# Fitting a nanobody to a helical face of an importin

The target, an importin N-terminal domain-containing protein from Bilateria, posed a problem of mixed chemistry. On its largely helical binding site, leucines, isoleucines and a methionine lay among lysines, serines and amides. A binder has to cover such greasy patches without stranding the neighbouring polar groups away from water.

Target sequence: MPVGGYFENMSWFPDEDGIRQTLDLLHNSQSTDTNVQRVVHEKLNELNNVPDFNKYLAFILTNAGSESDSTRSLSGLILKNNLKSHFKRCPPELISYIKDGCLRCISDSSPMIRSIVGILITTIVTSDGIQNWPELLCNF

Starting binder, a 114-residue nanobody (VHH): QVQLVETGGGLVQPGGSLRLSCTASGFDVIKYDLTWYRQAPGKQRELVAVIFANGDSSNYTDSVRGRFTISRDNTKNMVYLQMNSLKPEDTAVYYCNVNSDSSWGQGTQVTVSS

This is the structural model for those sequences.
């Protein structure tokens, strides 16, 4: 086991292939082709409980400014559903990553992105309690 | 099996109105965030409106804000999109969707043309 929480808490970094694969999945989820839809549905069922996948969803929502609002919004809506469905199974480092991204995006220029970030914040507070998120209260 | 069936599209003149309906089966609409997307010819599908589970708050893309209203009827298990002040730019196939499920129906065509 590595030493101490500070070294264990080093930030997760997206890798280029992970970002590309997640974006491809989000784009293909919008396909009208029934075969593509089936493949995407099966892949989403596999990935929705995987913490690293949910970190990619959070990254796309909060950091991928070159992506369309529609892609960012879809990423956030999938993430919200995964959190609501499986919050107790989410590792603390995933929740911390999402919390940090949400706080950065409260003032996003897009009203749709702000709304999705807001509902993610509400989902986390409802599931975890506001006492476990002092940074949220500190700056409002 | 989750199924979503869109109806209510048609041909309308600029400034007109349409109400789209989406009949859901295989899940209860009250439990999920529900969305409308649209896809214009030659363009990527875009999110138009969302209505969130719990509290029924909603939001819209900037190009339709103030003109479109998303709503749901939990007793009929239906989702609606009321579209007012329609513009030629609103011409598209419209799809409803439950978030995190990539199942899509055939959609309903809306054509706004003089």
């Amino acid at each position: 086991m590595p030493v101490g929480g500070y070294f264990e808490n080093m930030s997760w970094f997206p890798d280029e292939d992970g970002i590309r694969q997640t974006l491809d999945l989000l784009h293909n989820s919008q396909s009208t082709d029934t075969n593509v839809q089936r493949v995407v549905h099966e892949k989403l069922n596999e990935l929705n409980n995987v913490p690293d996948f949910n970190k990619y969803l959070a990254f796309i929502l909060t950091n991928a400014g070159s992506e369309s609002d529609s892609t960012r919004s879809l990423s956030g809506l999938i993430l919200k559903n995964n959190l609501k469905s499986h919050f107790k199974r989410c590792p603390p480092e995933l929740i911390s990553y999402i919390k940090d991204g949400c706080l950065r995006c409260i003032s996003d220029s897009s009203p749709m992105i702000r709304s999705i970030v807001g509902i993610l914040i509400t989902t986390i507070v409802t599931s975890d309690g506001i006492q476990n998120w002092p940074e949220l209260l500190c700056n409002f | 099996q989750v199924q979503l069936v869109e109806t209510g599209g048609g041909l309308v003149q600029p400034g007109g109105s349409l109400r789209l309906s989406c009949t859901a089966s295989g899940f209860d609409v009250i439990k999920y965030d529900l969305t409308w997307y649209r896809q214009a010819p030659g363009k990527q599908r875009e999110l138009v409106a969302v209505i969130f589970a719990n509290g029924d708050s909603s939001n819209y893309t900037d190009s339709v804000r103030g003109r479109f209203t998303i709503s749901r009827d939990n007793t009929k298990n239906m989702v609606y999109l009321q579209m007012n002040s329609l513009k030629p730019e609103d011409t598209a196939v419209y799809y409803c969707n439950v978030n995190s499920d990539s199942s899509w129906g055939q959609g309903t065509q809306v054509t706004v043309s003089s």

Residues are numbered sequentially along each chain, not by an antibody scheme. Each mutant was made from the current lead, meaning the best binder so far. All structures and effects on binding were computed, so they are presumably sensible estimates but are not measurements.

## 1. Asp33→Ser + Asp101→Glu

When Asp33→Ser + Asp101→Glu was made in the starting binder, predicted binding went down sharply. In CDR1, Asp33 had formed a salt bridge with target Lys80, while Asp101 in CDR3 had only grazed target His41. The mutant could not be placed reliably on the target. Losing the charge pair is the likelier cause, although neither mutation was tested alone.

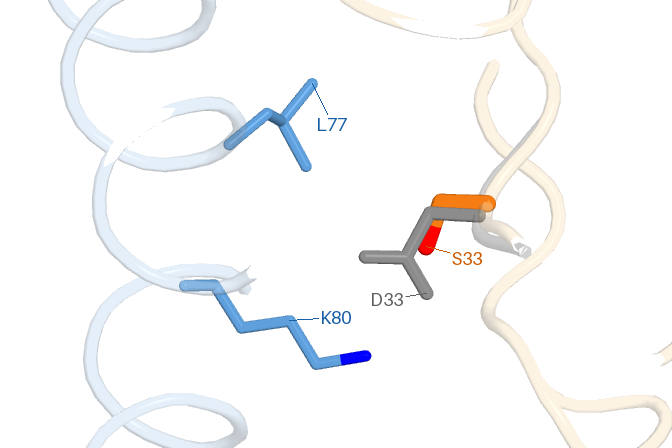
Asp33→Ser overlaid on the earlier pose near target Leu77 and Lys80, with the old side chain gray, the new one orange and target residues blue. Here and below, any dashes link polar atoms that lie close in one sampled model; some don't hold up in repeat predictions, and the text doesn't count them.

## 2. Phe52→Trp + Ser103→Asp

Phe52→Trp + Ser103→Asp, when placed in the current lead, shifted predicted binding very unfavorably. Phe52 in CDR2 had nestled against target Leu77, Ser115, Ile116 and Ile119, whereas Ser103 in CDR3 had hardly reached target Gln37. No dependable pose emerged. The larger indole may not have fitted where the phenyl ring did.

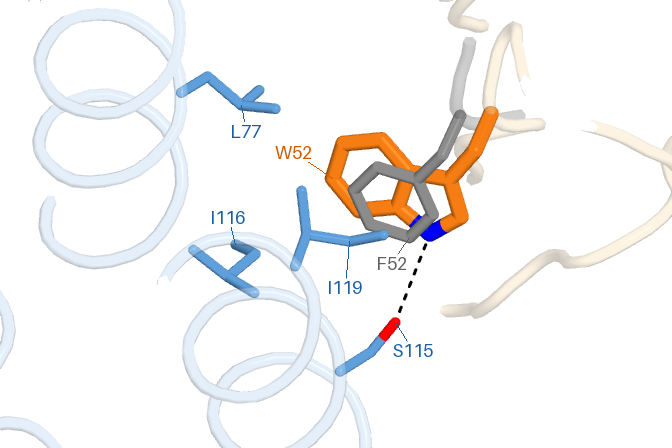
Phe52→Trp among target Leu77, Ser115, Ile116 and Ile119.

## 3. Ala53→Lys + Asn54→Val

Relative to the current lead, Ala53→Lys + Asn54→Val made the nanobody a much poorer predicted binder. Both CDR2 residues had brushed target Lys84, and Ala53 also target Lys80. Adding a positive charge beside these lysines could have caused repulsion, but the mutant's placement was too uncertain to show it.

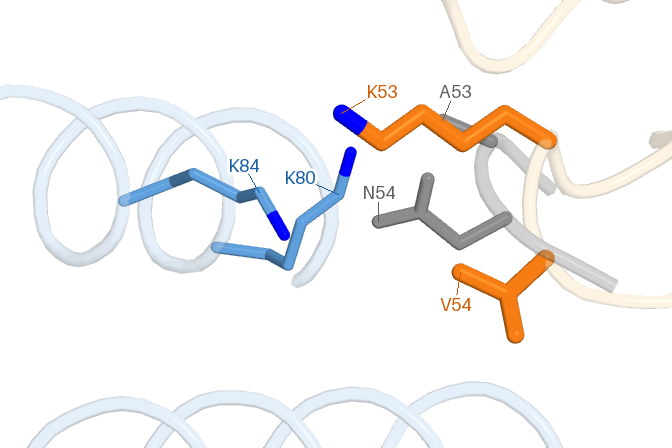
Ala53→Lys + Asn54→Val beside target Lys80 and Lys84.

## 4. Asp33→Asn + Asn99→Leu

With the current lead as the baseline, Asp33→Asn + Asn99→Leu greatly lowered predicted affinity and left no trustworthy pose. Asparagine keeps roughly the shape of Asp33 but lacks the charge that paired with target Lys80. In CDR3, Asn99 had rested on target Leu77, so leucine was chemically plausible there. Either it fitted badly or it could not make up for the missing salt bridge.

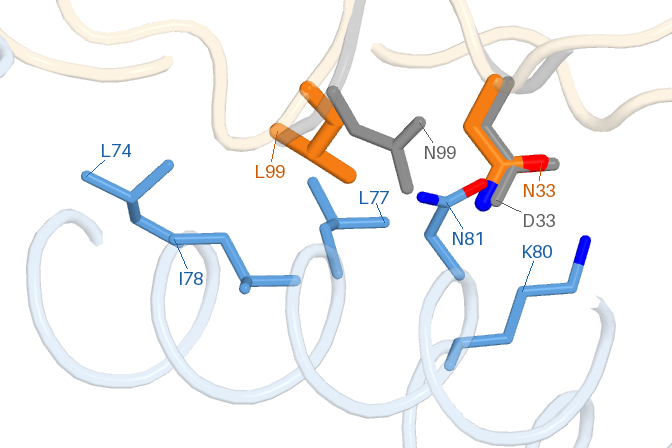
Asp33→Asn + Asn99→Leu overlaid on the earlier pose, with target Leu74, Leu77, Ile78, Lys80 and Asn81.

## 5. Phe52→Asn + Asn54→Gly

Making Phe52→Asn + Asn54→Gly sent predicted binding steeply down, with no clear docking arrangement. A small polar amide is probably a poor substitute for a ring lying against target Leu77, Ile116 and Ile119. Glycine at position 54 removed a side chain that had skimmed target Lys84, and may also have loosened CDR2.

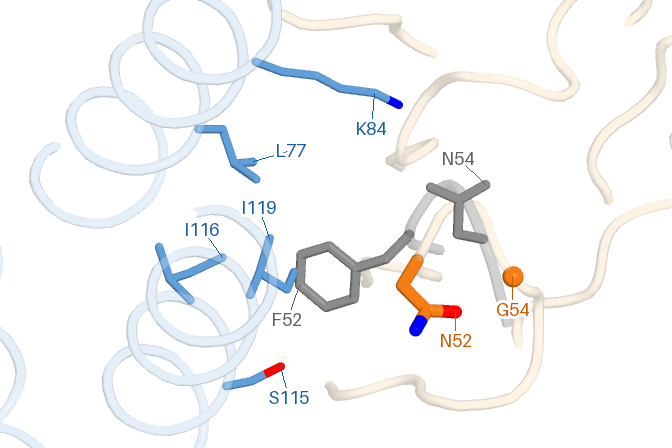
Phe52→Asn + Asn54→Gly with target Leu77, Lys84, Ser115, Ile116 and Ile119.

## 6. Asp33→Tyr + Ser102→Gly

Asp33→Tyr + Ser102→Gly, introduced into the current lead, shifted modelled binding far in the unfavorable direction. Bulky, neutral tyrosine cannot form a salt bridge with target Lys80, and glycine removed a CDR3 side chain at a position that had touched target Ser29. Either change could have mattered, and the new contacts remained uncertain.

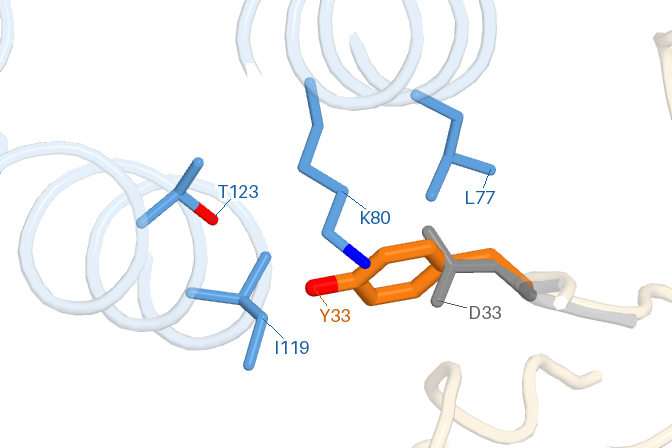
Asp33→Tyr overlaid on the earlier pose, with target Leu77, Lys80, Ile119 and Thr123.

## 7. Phe52→Met + Ala53→Gly

Compared with the current lead, Phe52→Met + Ala53→Gly gave a far weaker predicted binder with no settled pose. Methionine is hydrophobic but flexible, so the patch around target Ile116 may need a flat, rigid ring. Extra backbone freedom from Gly53, near target Lys80 and Lys84, is another possible cause.

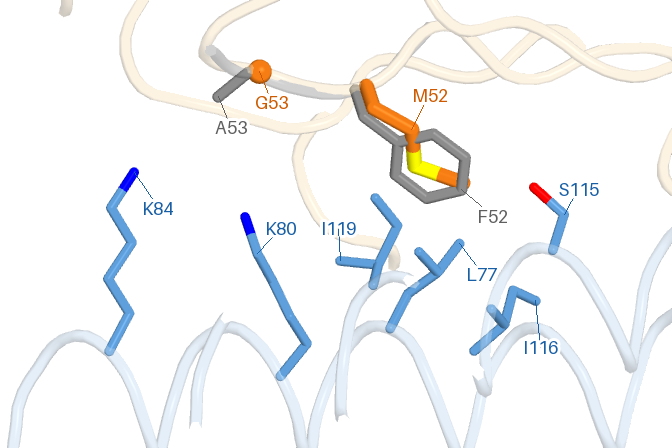
Phe52→Met + Ala53→Gly with target Leu77, Lys80, Lys84, Ser115, Ile116 and Ile119.

## 8. Phe52→Tyr + Ser102→Thr

Taking the current lead as the baseline, Phe52→Tyr + Ser102→Thr lowered predicted affinity, though less severely than the earlier mutants. Tyr52 hydrogen-bonded to target Ser115 and still lay against Ile119, but no longer packed with Leu77 or Ile116. Thr102 lost the contact with target Ser29 and only grazed His41. The added hydrogen bond apparently did not repay the lost packing.

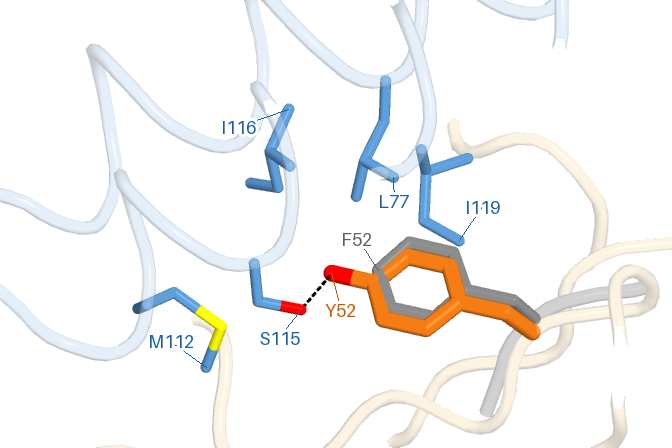
Phe52→Tyr with target Leu77, Met112, Ser115, Ile116 and Ile119.

## 9. Ser100→Arg + Asp101→Ser

Once Ser100→Arg + Asp101→Ser was made, computed binding fell heavily. Ser100 in CDR3 had sat snugly against target Asn81, which arginine scarcely touched, while position 101 stayed marginal to target His41. The binder's framework Trp104 also lost its packing against target Gln30, suggesting that the disturbance spread beyond the mutated residues.

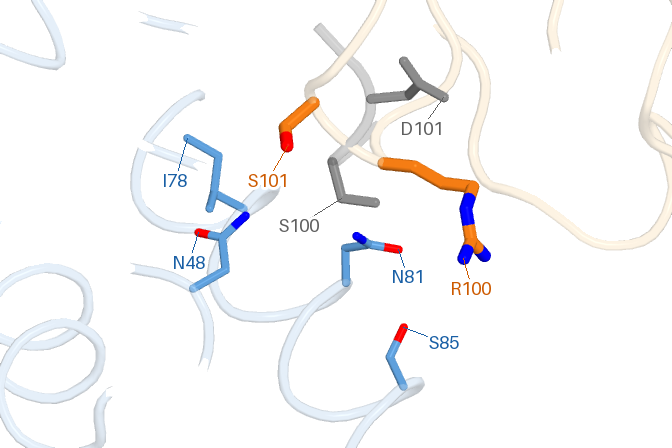
Ser100→Arg + Asp101→Ser with target Asn48, Ile78, Asn81 and Ser85, the old binder overlaid on the new pose.

## 10. Ser102→Asp + Ser103→Thr

Placed in the current lead, Ser102→Asp + Ser103→Thr caused a large unfavorable shift in predicted binding. Position 102 traded packing against target Ser29 for a glancing touch on His41, and position 103 lost its faint contact with target Gln37. Binder Trp104 again came away from target Gln30. This end of CDR3 may have little room for larger side chains.

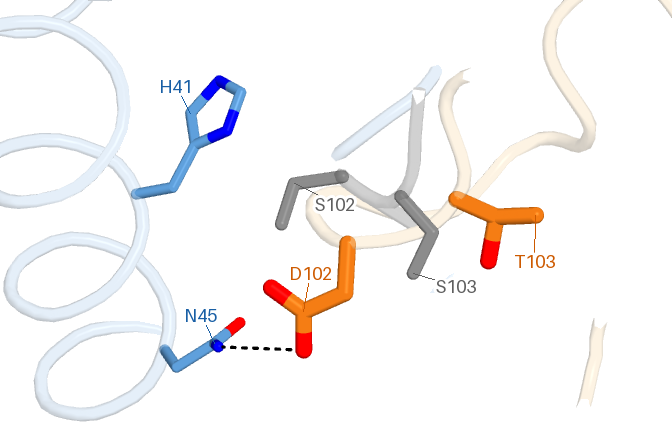
Ser102→Asp + Ser103→Thr with target His41 and Asn45, the old binder overlaid on the new pose.

## 11. Tyr32→His + Ser100→Trp

Relative to the current lead, Tyr32→His + Ser100→Trp made the nanobody a better predicted binder. His32 in CDR1 only brushed target Asn81, as tyrosine had. Trp100 kept the close contact with that asparagine, and binder Val50 gained packing against target Leu77. The broad indole may have helped seat the binder, although its contribution was not isolated. Both mutations were carried forward.

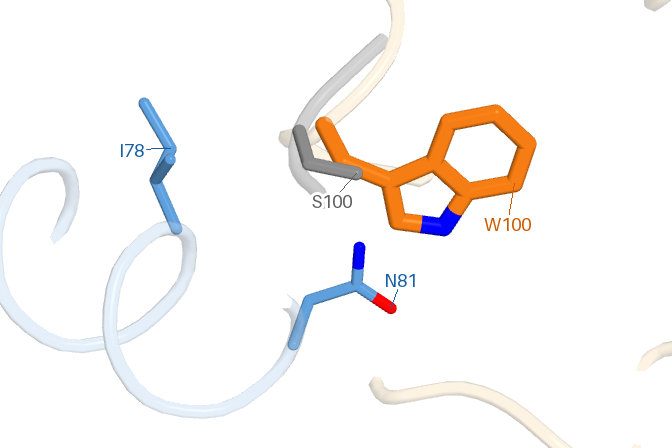
Ser100→Trp beside target Ile78 and Asn81.

## 12. Asn99→Gly + Trp100→Leu

With the new lead as the baseline, Asn99→Gly + Trp100→Leu sharply lowered expected affinity. Asn99 had lain against target Leu74 and Leu77, and Trp100 against target Asn81. Their smaller replacements merely skimmed Asn81, and binder Val50 lost its hold on target Leu77. Removing so much bulk probably left the interface underfilled.

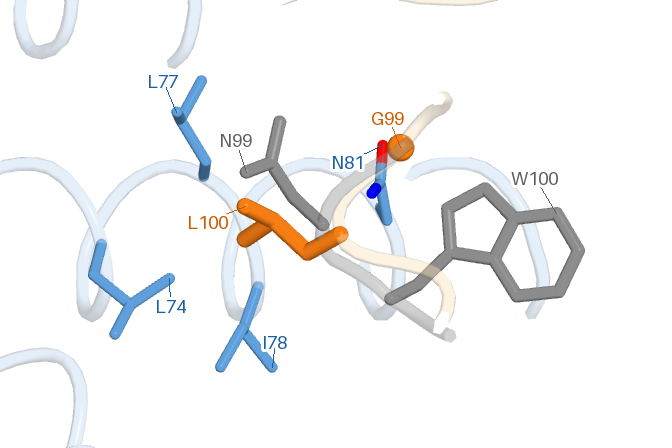
Asn99→Gly + Trp100→Leu with target Leu74, Leu77, Ile78 and Asn81.

## 13. Val50→Gly + Ser103→Gly

When Val50→Gly + Ser103→Gly was made in the current lead, predicted binding dropped steeply and the pose became unreliable. Val50 in CDR2 had spanned target Leu77 and Met112, whereas Ser103 had only a faint contact with target Gln37. A gap over those hydrophobic residues is a plausible explanation, as is added flexibility from the glycines.

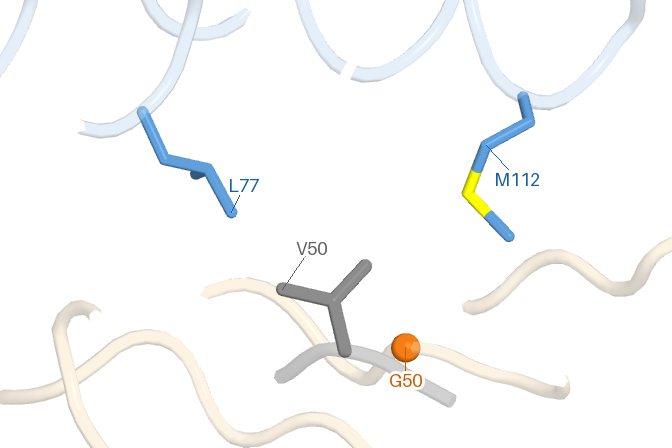
Val50→Gly beside target Leu77 and Met112.

## 14. Ser57→Asp + Asn59→Gln

Ser57→Asp + Asn59→Gln, when placed in the current lead, shifted predicted binding favorably. In CDR2, Gln59 kept the packing against target Met112 and Ser115 and the hydrogen bond to Ser115. It exchanged a hydrogen bond to the backbone of target Pro111 for packing against that residue, perhaps helped by its extra methylene. Ser57 had grazed target Ile119, but Asp57 had no consistent partner, so contacts do not explain any part it played. Both mutations were kept.

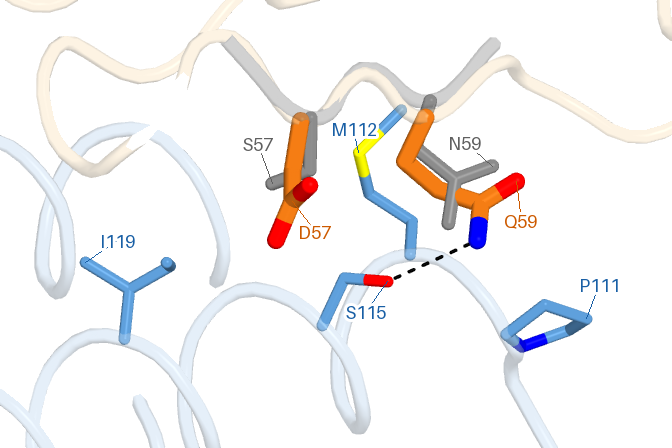
Ser57→Asp + Asn59→Gln with target Pro111, Met112, Ser115 and Ile119.

## 15. Lys31→Gln + Phe52→Lys

Against the current lead, Lys31→Gln + Phe52→Lys produced a much poorer predicted binder that could not be docked with confidence. Lys31 in CDR1 had hardly touched target Lys84. The likelier cost lay in replacing Phe52 with a charged chain facing target Leu77, Ile116 and Ile119, which cannot compensate a charge for lost water.

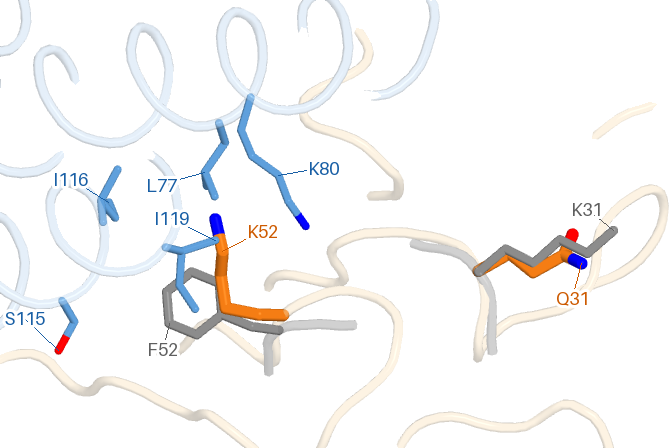
Lys31→Gln + Phe52→Lys overlaid on the earlier pose, with target Leu77, Lys80, Ser115, Ile116 and Ile119.

## The final design

The best design was mutant 14, carrying Tyr32→His + Ser57→Asp + Asn59→Gln + Ser100→Trp. It was predicted to bind far better than the starting nanobody, with a confidently modelled interface.

Final sequence: QVQLVETGGGLVQPGGSLRLSCTASGFDVIKHDLTWYRQAPGKQRELVAVIFANGDDSQYTDSVRGRFTISRDNTKNMVYLQMNSLKPEDTAVYYCNVNWDSSWGQGTQVTVSS

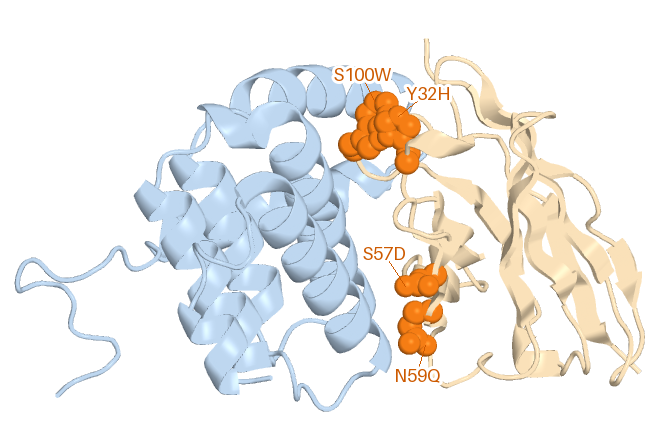
The final complex, with the target pale blue, the binder pale orange and side chains that differ from the start as orange spheres.

## What this target wants

The predictions favored a hydrophobic core in which binder Val50 and Phe52 covered target Leu77, Met112, Ile116 and Ile119, with a negative charge at binder position 33 to meet target Lys80. Around that core, they favored Gln59 by target Pro111 and Ser115, Asn99 over target Leu74 and Leu77, and a broad aromatic Trp100 on target Asn81. Small Ser102 suited the edge, where it ended up hydrogen-bonded to the backbone of target Gln37.

The binder's framework contacts were never varied. Arg45, Leu47 and Trp104 hydrogen-bonded to target Gln30, Ser70 and Ser29 respectively, and Arg65 rested on target Pro111.

Because mutations came in pairs, each single-residue preference remains an inference. With that caution, the predictions argued against replacing Phe52 even with another aromatic, neutralizing Asp33, putting lysine beside the target's lysines, enlarging Ser102 and Ser103, or trimming packed residues to glycine.